Engineer: The target is a winged helix-turn-helix domain-containing protein from Gammaproteobacteria: MKILLVEDDAMLGASLKAALEKDYHTVDWENRGDKVNQRLPGGAYDLLILDLGLPGKDGMSILTEARRAGQVLPVLILTARDSLDDRVRGLDAGADDYLLKPFDLEELSARIRALGRRRTTQAATTLSHGALSLEPATGIVRFAGKAISLSRREFMLLEVLVKRPGQIFTRQQLEESLYGWDDDIGSNTVEVHVHHLRKKLDNRVITTVRGLGYRLGDAL

The starting binder is a nanobody, numbered sequentially along its chain: EVQLQASGGGLVQPGGSLRLSCAASGIVSSIRRVSWYRQAPGKQREVVATITDGGLALYQDSVEGRFTISRDMAKNTVYLQMNSLKPEDTAVYFCNAYTLIPEPKEYWGQGTQVTVSS

Computed backbone of the complex, before any changes:
Amino acid sequence: MKILLVEDDAMLGASLKAALEKDYHTVDWENRGDKVNQRLPGGAYDLLILDLGLPGKDGMSILTEARRAGQVLPVLILTARDSLDDRVRGLDAGADDYLLKPFDLEELSARIRALGRRRTTQAATTLSHGALSLEPATGIVRFAGKAISLSRREFMLLEVLVKRPGQIFTRQQLEESLYGWDDDIGSNTVEVHVHHLRKKLDNRVITTVRGLGYRLGDAL
Amino acid sequence: EVQLQASGGGLVQPGGSLRLSCAASGIVSSIRRVSWYRQAPGKQREVVATITDGGLALYQDSVEGRFTISRDMAKNTVYLQMNSLKPEDTAVYFCNAYTLIPEPKEYWGQGTQVTVSS
Repeated sequence: MKILLVEDDAMLGASLKAALEKDYHTVDWENRGDKVNQRLPGGAYDLLILDLGLPGKDGMSILTEARRAGQVLPVLILTARDSLDDRVRGLDAGADDYLLKPFDLEELSARIRALGRRRTTQAATTLSHGALSLEPATGIVRFAGKAISLSRREFMLLEVLVKRPGQIFTRQQLEESLYGWDDDIGSNTVEVHVHHLRKKLDNRVITTVRGLGYRLGDAL
Repeated sequence: EVQLQASGGGLVQPGGSLRLSCAASGIVSSIRRVSWYRQAPGKQREVVATITDGGLALYQDSVEGRFTISRDMAKNTVYLQMNSLKPEDTAVYFCNAYTLIPEPKEYWGQGTQVTVSS
């Protein structure tokens, strides 16, 4: 998923970003509340993680404004406020879940998985297309019955395509799914990942649509 | 529009149990959470338990471990199982539902009296 993380604490924010990226998420980390609502339009994110105790704009106000603007993405709030009344106010402002600080990263991951299930019709834990199968929760990939080892970026790219068979993704759309603000792409271009996927799986796994981008191959 | 019908109150001895029900009707798909509130004589109404549309259950500290909130999705009903009841749990209990869209709105059921006395 592509996640907007709003957390002003430098140690916590860095730890959360690293943990989420290890779990195959793309993370943009914002440390100020006053920029959050300008970043949400256009469906840029699949999940908002919002610390309520931000400098600048109040976290409750950020969430209320986002919901009034029509934003429907899942929201997980992080809070030190532990009274039931405070938690209900956060949920009423539009949060889908909360996590009381301090928390461990496994608890965070479990809540993110639960929120991901609510936003998808995933009855199956496996994405399949022809000879290809992916398990997003485990990172397991099979092609023609054989387990295939993919890099994190290769898996993420393949998952984007398999989730929407037949959709053409521009190079820029794929980059935005794979890399956040702070990522240096360098020599790790989408083209390099497509090349490696074709080599590891099959030349027909990804179709280049000249002048437009890439899509999942039909003849697998 | 949401309508709530609360039931299940009564008189019980200390240490006893009751189960409250909150049946929802109308446009129930818009409900974000259902809460149970209580109001004792001379006191302000307070939230004691909440369950979200995602199944997250939350409790006030004074009832945690004794009360369990749950829902039956097929019946659109939220339950409050109250165990190990104490005289300080005596109150009128209200269910409350919240919707965010198209506008933030709360809906209240009628109160049901819970009395814990010997």

Analyst: All structures and binding outcomes here come from computed models of the complex, not from measurements.

Engineer: The first trial is R32→L/T52→K, in the binder's CDR1 and CDR2. Which is predicted to bind more tightly, this variant or the starting design?

Analyst: Neither; they look equivalent. Binder R32 rests on target G94 and hydrogen-bonds to the backbone of target A95, and leucine keeps neither contact. Binder K52 packs against target L91, which threonine only grazes, so a gain may offset a loss. The starting design remains the running best.

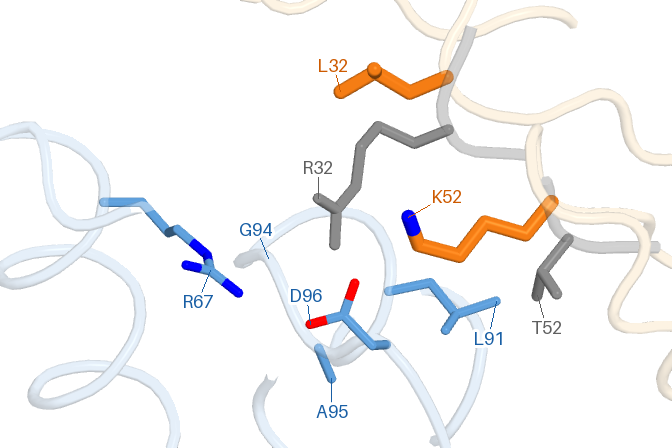
R32→L/T52→K near target L91, G94 and A95, with old side chains gray, new ones orange and target residues blue. The close-ups each come from a single predicted structure, whose polar contacts are dashed; the discussion ignores those that don't recur across predictions.

Engineer: True or false: with T50→W/L58→I, both in CDR2, predicted binding falls below the running best.

Analyst: True, far below, with no reliable bound pose. In the running best, binder T50 sits against helical target V88, and binder L58 against target L84 and Y98. Tryptophan may be too bulky for that spot, though isoleucine could share the blame.

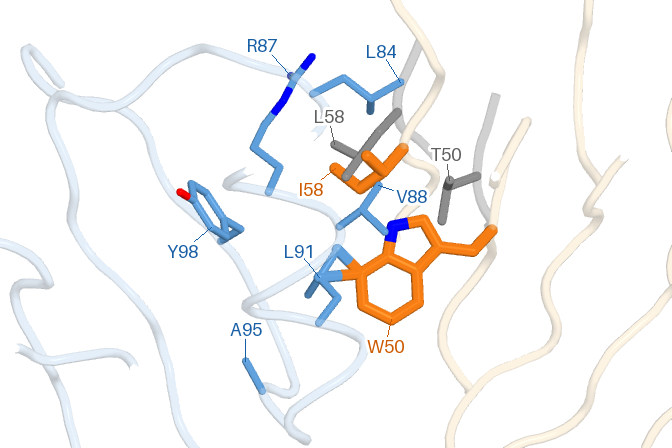
T50→W/L58→I with target L84, V88 and Y98.

Engineer: Is G54→K/L58→D, also in CDR2, predicted to improve on the running best?

Analyst: Yes, it is an improvement. Binder D58 keeps leucine's packing on target L84 and Y98, and adds a salt bridge to target R87 and a hydrogen bond to target Y98. Binder K54 lies against target R118, which glycine hardly reaches. The new polar pairing is a plausible cause, but neither mutation is isolated. Both carry forward in the new running best.

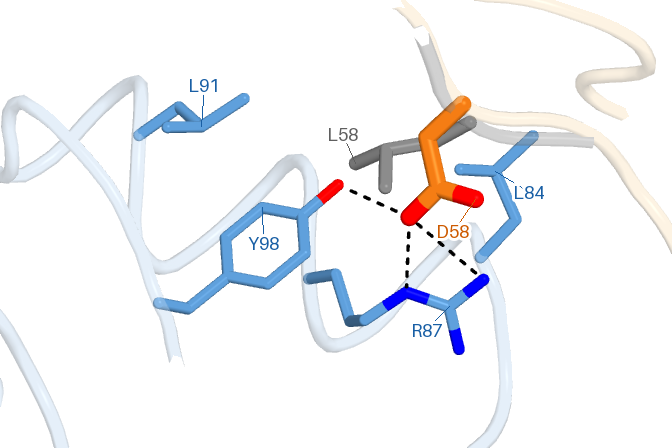
L58→D with target L84, R87 and Y98.

Engineer: Would T50→Y/K54→D be expected to raise or lower binding?

Analyst: Lower it sharply, most likely. No dependable complex emerges. Aspartate at binder 54 might seem a good partner for target R118, but target D96 is also nearby, and binder 50 again puts a large ring beside target V88. Either could be responsible.

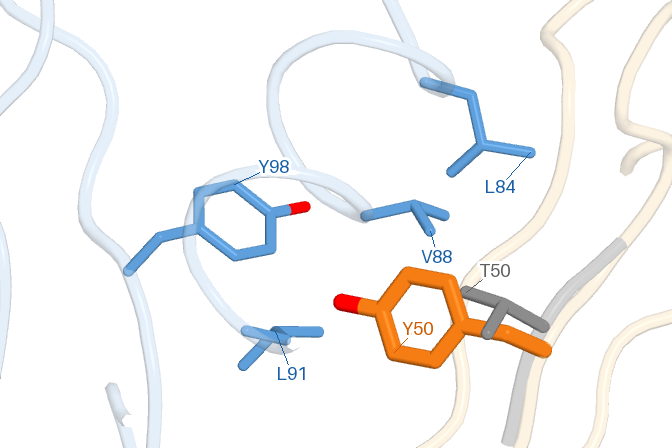
T50→Y with target L84, V88, L91 and Y98.

Engineer: Does Y59→H/Y98→I, in the binder's CDR2 and CDR3, raise, lower or preserve predicted binding?

Analyst: It lowers it. Binder I98 still touches target D92 but loses tyrosine's hydrogen bond to that residue's backbone. Binder 59 only brushes target L84 and R87 either way, so I suspect the lost ring or bond. An unfavorable approach of binder E106 to target D92 also disappears, without rescuing the variant.

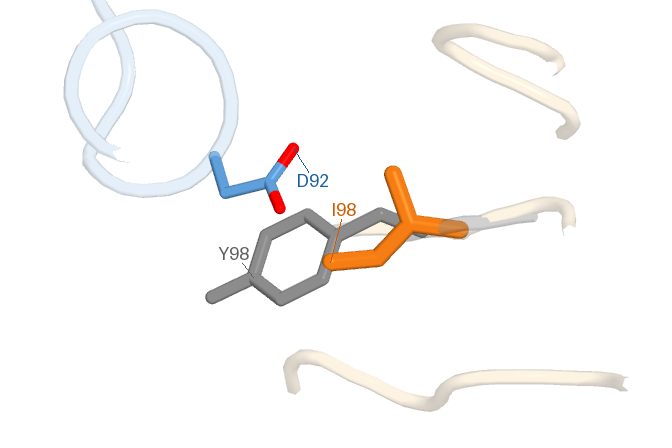
Y98→I beside target D92.

Engineer: Classify Y98→H/L100→Q, both in CDR3, as enhancing, reducing or neutral for predicted affinity.

Analyst: Neutral. Binder H98 also gives up the backbone hydrogen bond while staying against target D92, which suggests a ring can suffice without it. Binder 100 makes only glancing contacts around target D92 and G94, as leucine or glutamine.

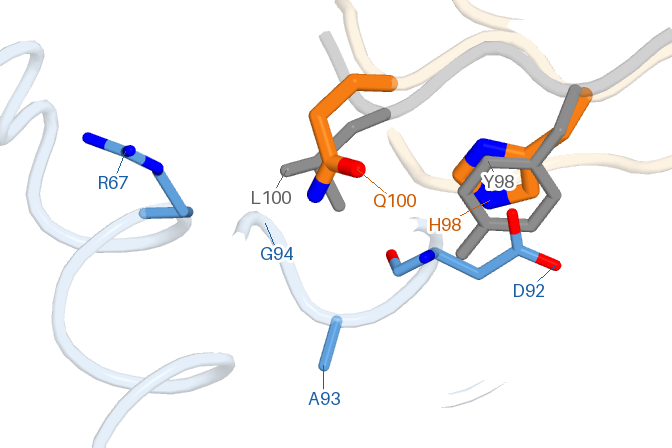
Y98→H/L100→Q with target R67, D92, A93 and G94.

Engineer: Compare L56→D/D58→E, in CDR2, with the running best: which binds more tightly in the models?

Analyst: The running best, by a wide margin; the variant has no trustworthy pose. Binder L56 covers target L91, D97 and Y98, so aspartate would replace a nonpolar contact with a negative charge beside another. Glutamate keeps the charge at binder 58, but its extra length may spoil the fit to target R87 and Y98.

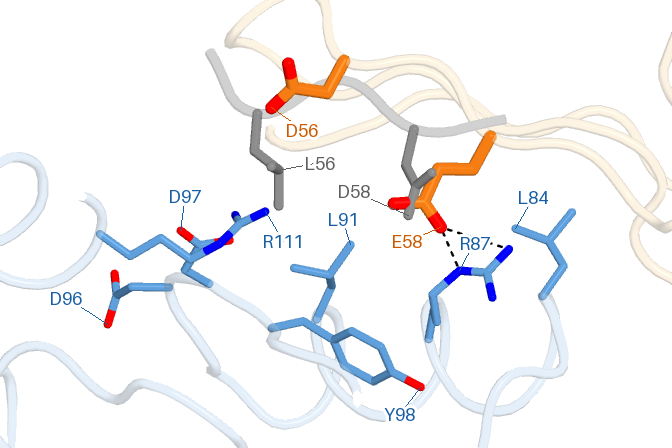
L56→D/D58→E with target R87, L91, D97 and Y98.

Engineer: True or false: T50→Y/L100→V is predicted to bind less well than the running best.

Analyst: True, much less well. Binder Y50 reaches target L84 and L91 as well as V88, and binder R33 gains packing on target D92. However, binder T52 comes away from target L91, and binder V100 makes no lasting contact. Every variant so far with a large ring at binder 50 fares badly, which suggests crowding despite the added contacts.

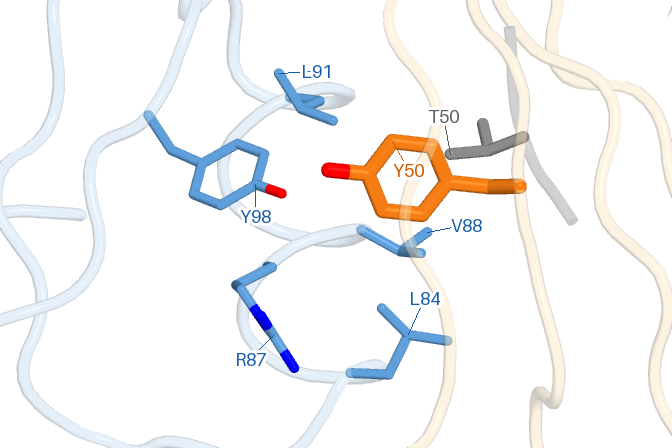
T50→Y with target L84, R87, V88 and L91.

Engineer: Is L56→H/Y59→W a predicted improvement?

Analyst: No, it is roughly equal. Binder H56 hydrogen-bonds to target D97 and R111 and stays against target Y98. It leaves target L91, which binder R33 now contacts. Binder W59 remains peripheral. Polar contacts seem to substitute for leucine's nonpolar one without a net gain, and the running best stands.

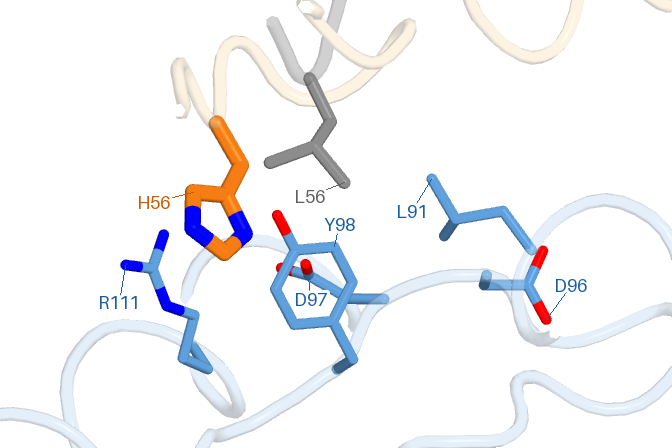
L56→H with target L91, D97, Y98 and R111.

Engineer: Should D58→R/L100→V raise or lower predicted binding?

Analyst: Lower it greatly, with no convincing pose left. Arginine at binder 58 would face target R87 with the same charge, turning a salt bridge into repulsion. That is the likelier cause, since binder L100 barely meets the target, though valine there also appears in another large drop.

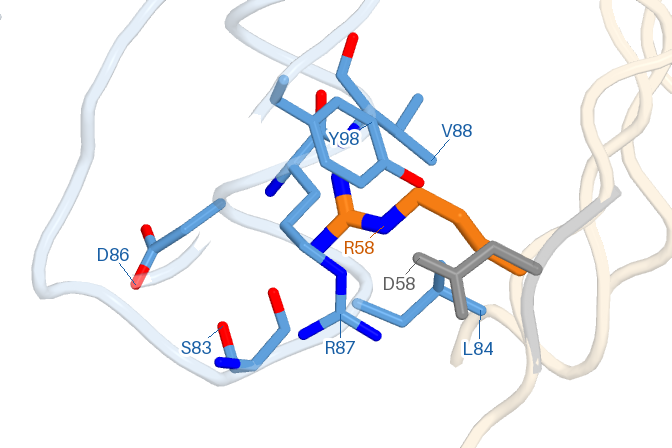
D58→R laid onto the earlier design's pose, near target L84, R87 and Y98.

Engineer: Indicate whether K54→Y/Y59→D raises, lowers or preserves modelled binding.

Analyst: It lowers it severely, and the binder cannot be placed with confidence. The mutations replace binder K54, which lies against target R118, and put a second acid next to binder D58 where tyrosine skims target L84 and R87. The known contacts don't explain so large a drop.

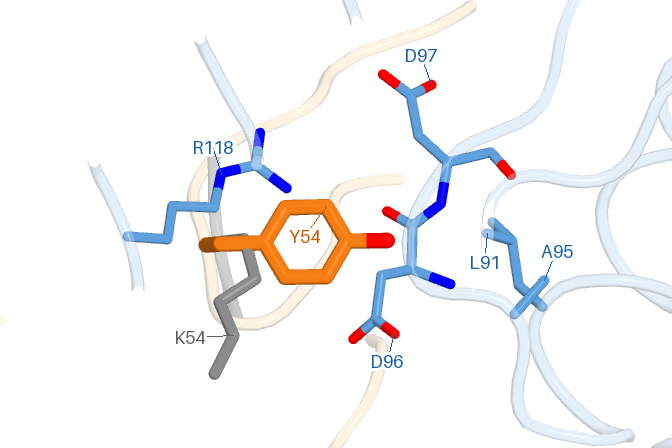
K54→Y laid onto the earlier design's pose, near target D96, D97 and R118.

Engineer: How would you classify the predicted effect of D58→W/Y98→K on affinity?

Analyst: Strongly reducing, with no credible pose. Tryptophan at binder 58 is bulky and cannot form the salt bridge to target R87. Lysine at binder 98 could in principle pair with target D92, but it removes the ring resting there. Their effects can't be separated.

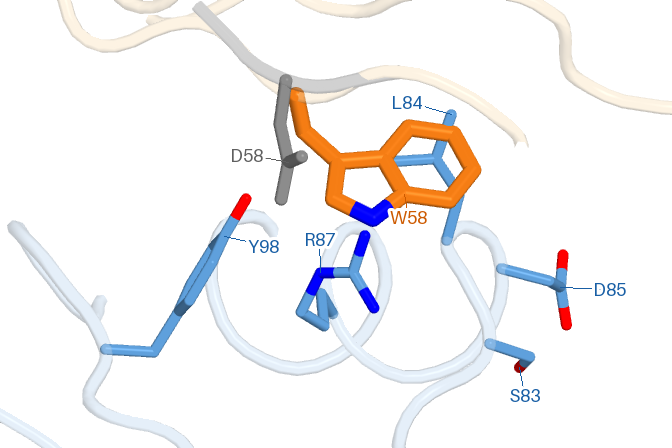
D58→W laid onto the earlier design's pose, near target L84, R87 and Y98.

Engineer: Which is expected to bind more tightly, the running best or S35→T/L100→Y, in CDR1 and CDR3?

Analyst: The running best. Binder 35 just skims target V88 before and after, and binder Y100 only brushes target R67, R68 and D92. Binder E106 no longer sits close to the like charge of target D92. These contacts offer no clear reason for the decline.

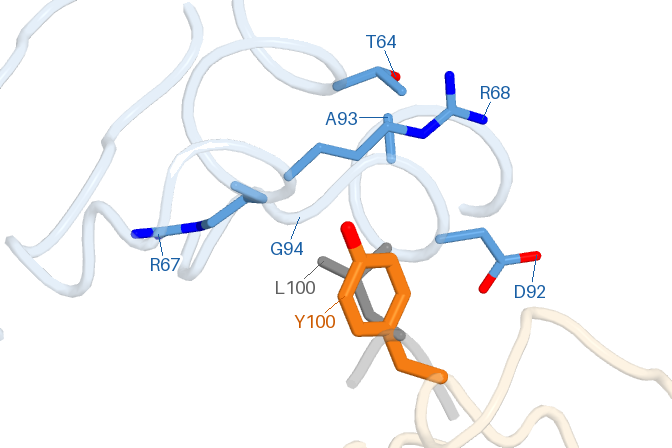
L100→Y with target R67, R68 and D92.

Engineer: True or false: L56→F/Y98→W weakens predicted binding.

Analyst: True. Binder F56 trades target L91 for R111, as histidine does, but without histidine's hydrogen bonds. Binder W98 keeps both the packing and the backbone bond at target D92. The uncompensated trade at binder 56 may be the cost, or the larger ring at binder 98 may fit less well.

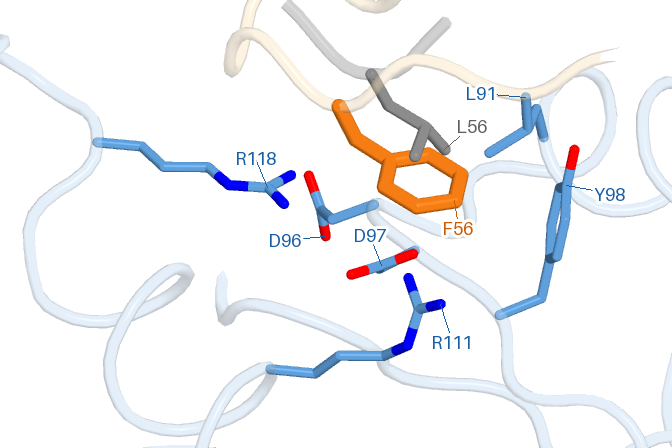
L56→F with target L91, D97, Y98 and R111.

Engineer: Is T50→V/Y98→F predicted to be an improvement on the running best?

Analyst: Yes. Valine at binder 50 is about threonine's size, with a methyl in place of the hydroxyl, which should suit the nonpolar target V88 it touches. Binder F98 keeps a ring against target D92 without the hydrogen bond, so that bond looks dispensable. Credit can't be divided, and both mutations join the running best.

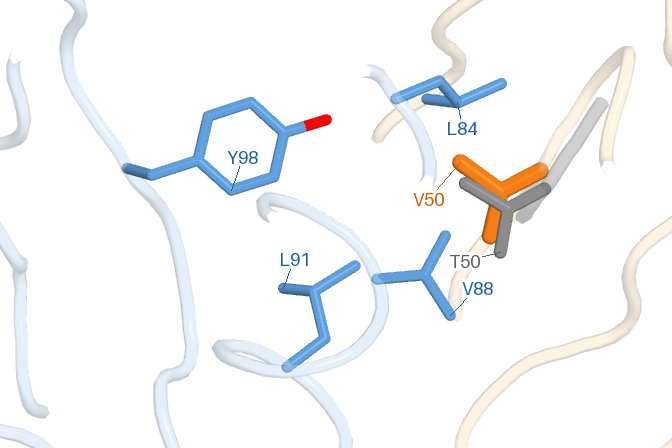
T50→V with target L84, V88, L91 and Y98.

Engineer: Would D58→V/L100→W be expected to raise or lower binding?

Analyst: Lower it a great deal; the models settle on no reliable pose. Valine at binder 58 can make neither polar contact with target R87 and Y98. Tryptophan also replaces binder L100, which now lies against target R67. Every variant that gives up binder D58 falls far behind, though always with a second mutation.

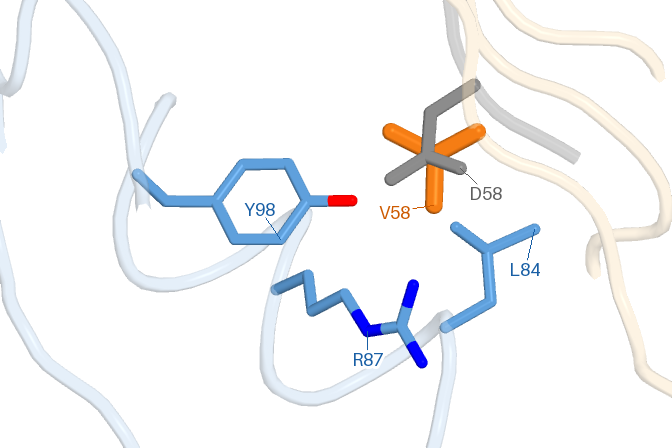
D58→V with target L84, R87 and Y98.

Engineer: Does I101→Y/E103→Y, in CDR3, raise, lower or preserve predicted binding?

Analyst: It preserves it. Neither original binder residue holds a steady contact. Binder Y101 only grazes target R67 and Q71, and binder Y103 stays clear, so these positions seem too peripheral to matter much. The running best is unchanged.

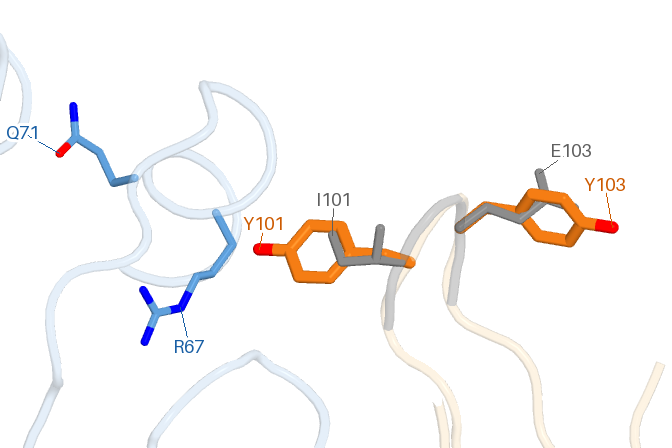
I101→Y/E103→Y with target R67 and Q71.

Engineer: Classify K54→W/I101→Y as enhancing, reducing or neutral for predicted affinity.

Analyst: Enhancing, and it becomes the running best. Binder W54 keeps the contact with target R118, packs on target D96 and hydrogen-bonds to its backbone. Binder R32 gains a bond to the backbone of target L91, while binder L56 loses contact with that residue. Binder Y101 is as peripheral as in the neutral trial, so tryptophan probably drives the gain. Its broad ring and NH donor suit those contacts, though the tyrosine variant warns that not every aromatic need work.

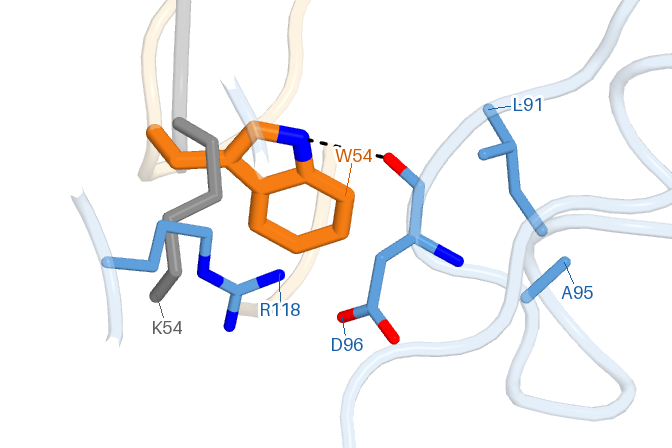
K54→W with target L91, A95, D96 and R118.

Engineer: Which design is best overall?

Analyst: That one, carrying T50→V/G54→W/L58→D/Y98→F/I101→Y relative to the start. It is predicted to bind far better than the starting design, with a confidently modelled interface.

Its sequence is: EVQLQASGGGLVQPGGSLRLSCAASGIVSSIRRVSWYRQAPGKQREVVAVITDWGLADYQDSVEGRFTISRDMAKNTVYLQMNSLKPEDTAVYFCNAFTLYPEPKEYWGQGTQVTVSS

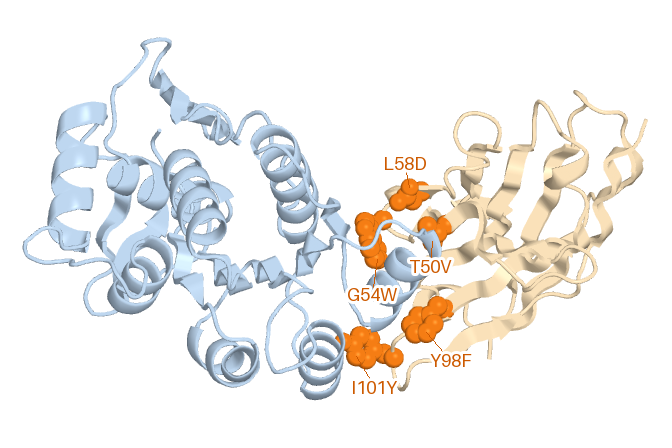
The whole final complex, with the target pale blue, the binder pale orange and side chains that differ from the start as orange spheres.

Engineer: What does this target want from a binder?

Analyst: The predictions favor nonpolar cover for the target's helical L84, V88 and L91, ringed by well-matched polar contacts. CDR2 supplies much of this. Binder 50 suits a small, preferably nonpolar side chain, and binder 58 an aspartate reaching target R87 and Y98. Binder 54 does best as tryptophan against target D96 and R118, while binder 56 accepts leucine or histidine beside target D97 and Y98.

Elsewhere, binder framework V47 rests on target L84 and D85. Binder R32 and R33 form salt bridges with target D96 and D92, respectively, and binder 98 favors a modest ring such as phenylalanine against target D92.

The predictions argue against large rings at binder 50, replacing binder D58, and acids at binder 54, 56 or 59. Extra bulk at binder 59, 100 or 103 shows no benefit. Because every trial pairs mutations, these single-position preferences remain inferences.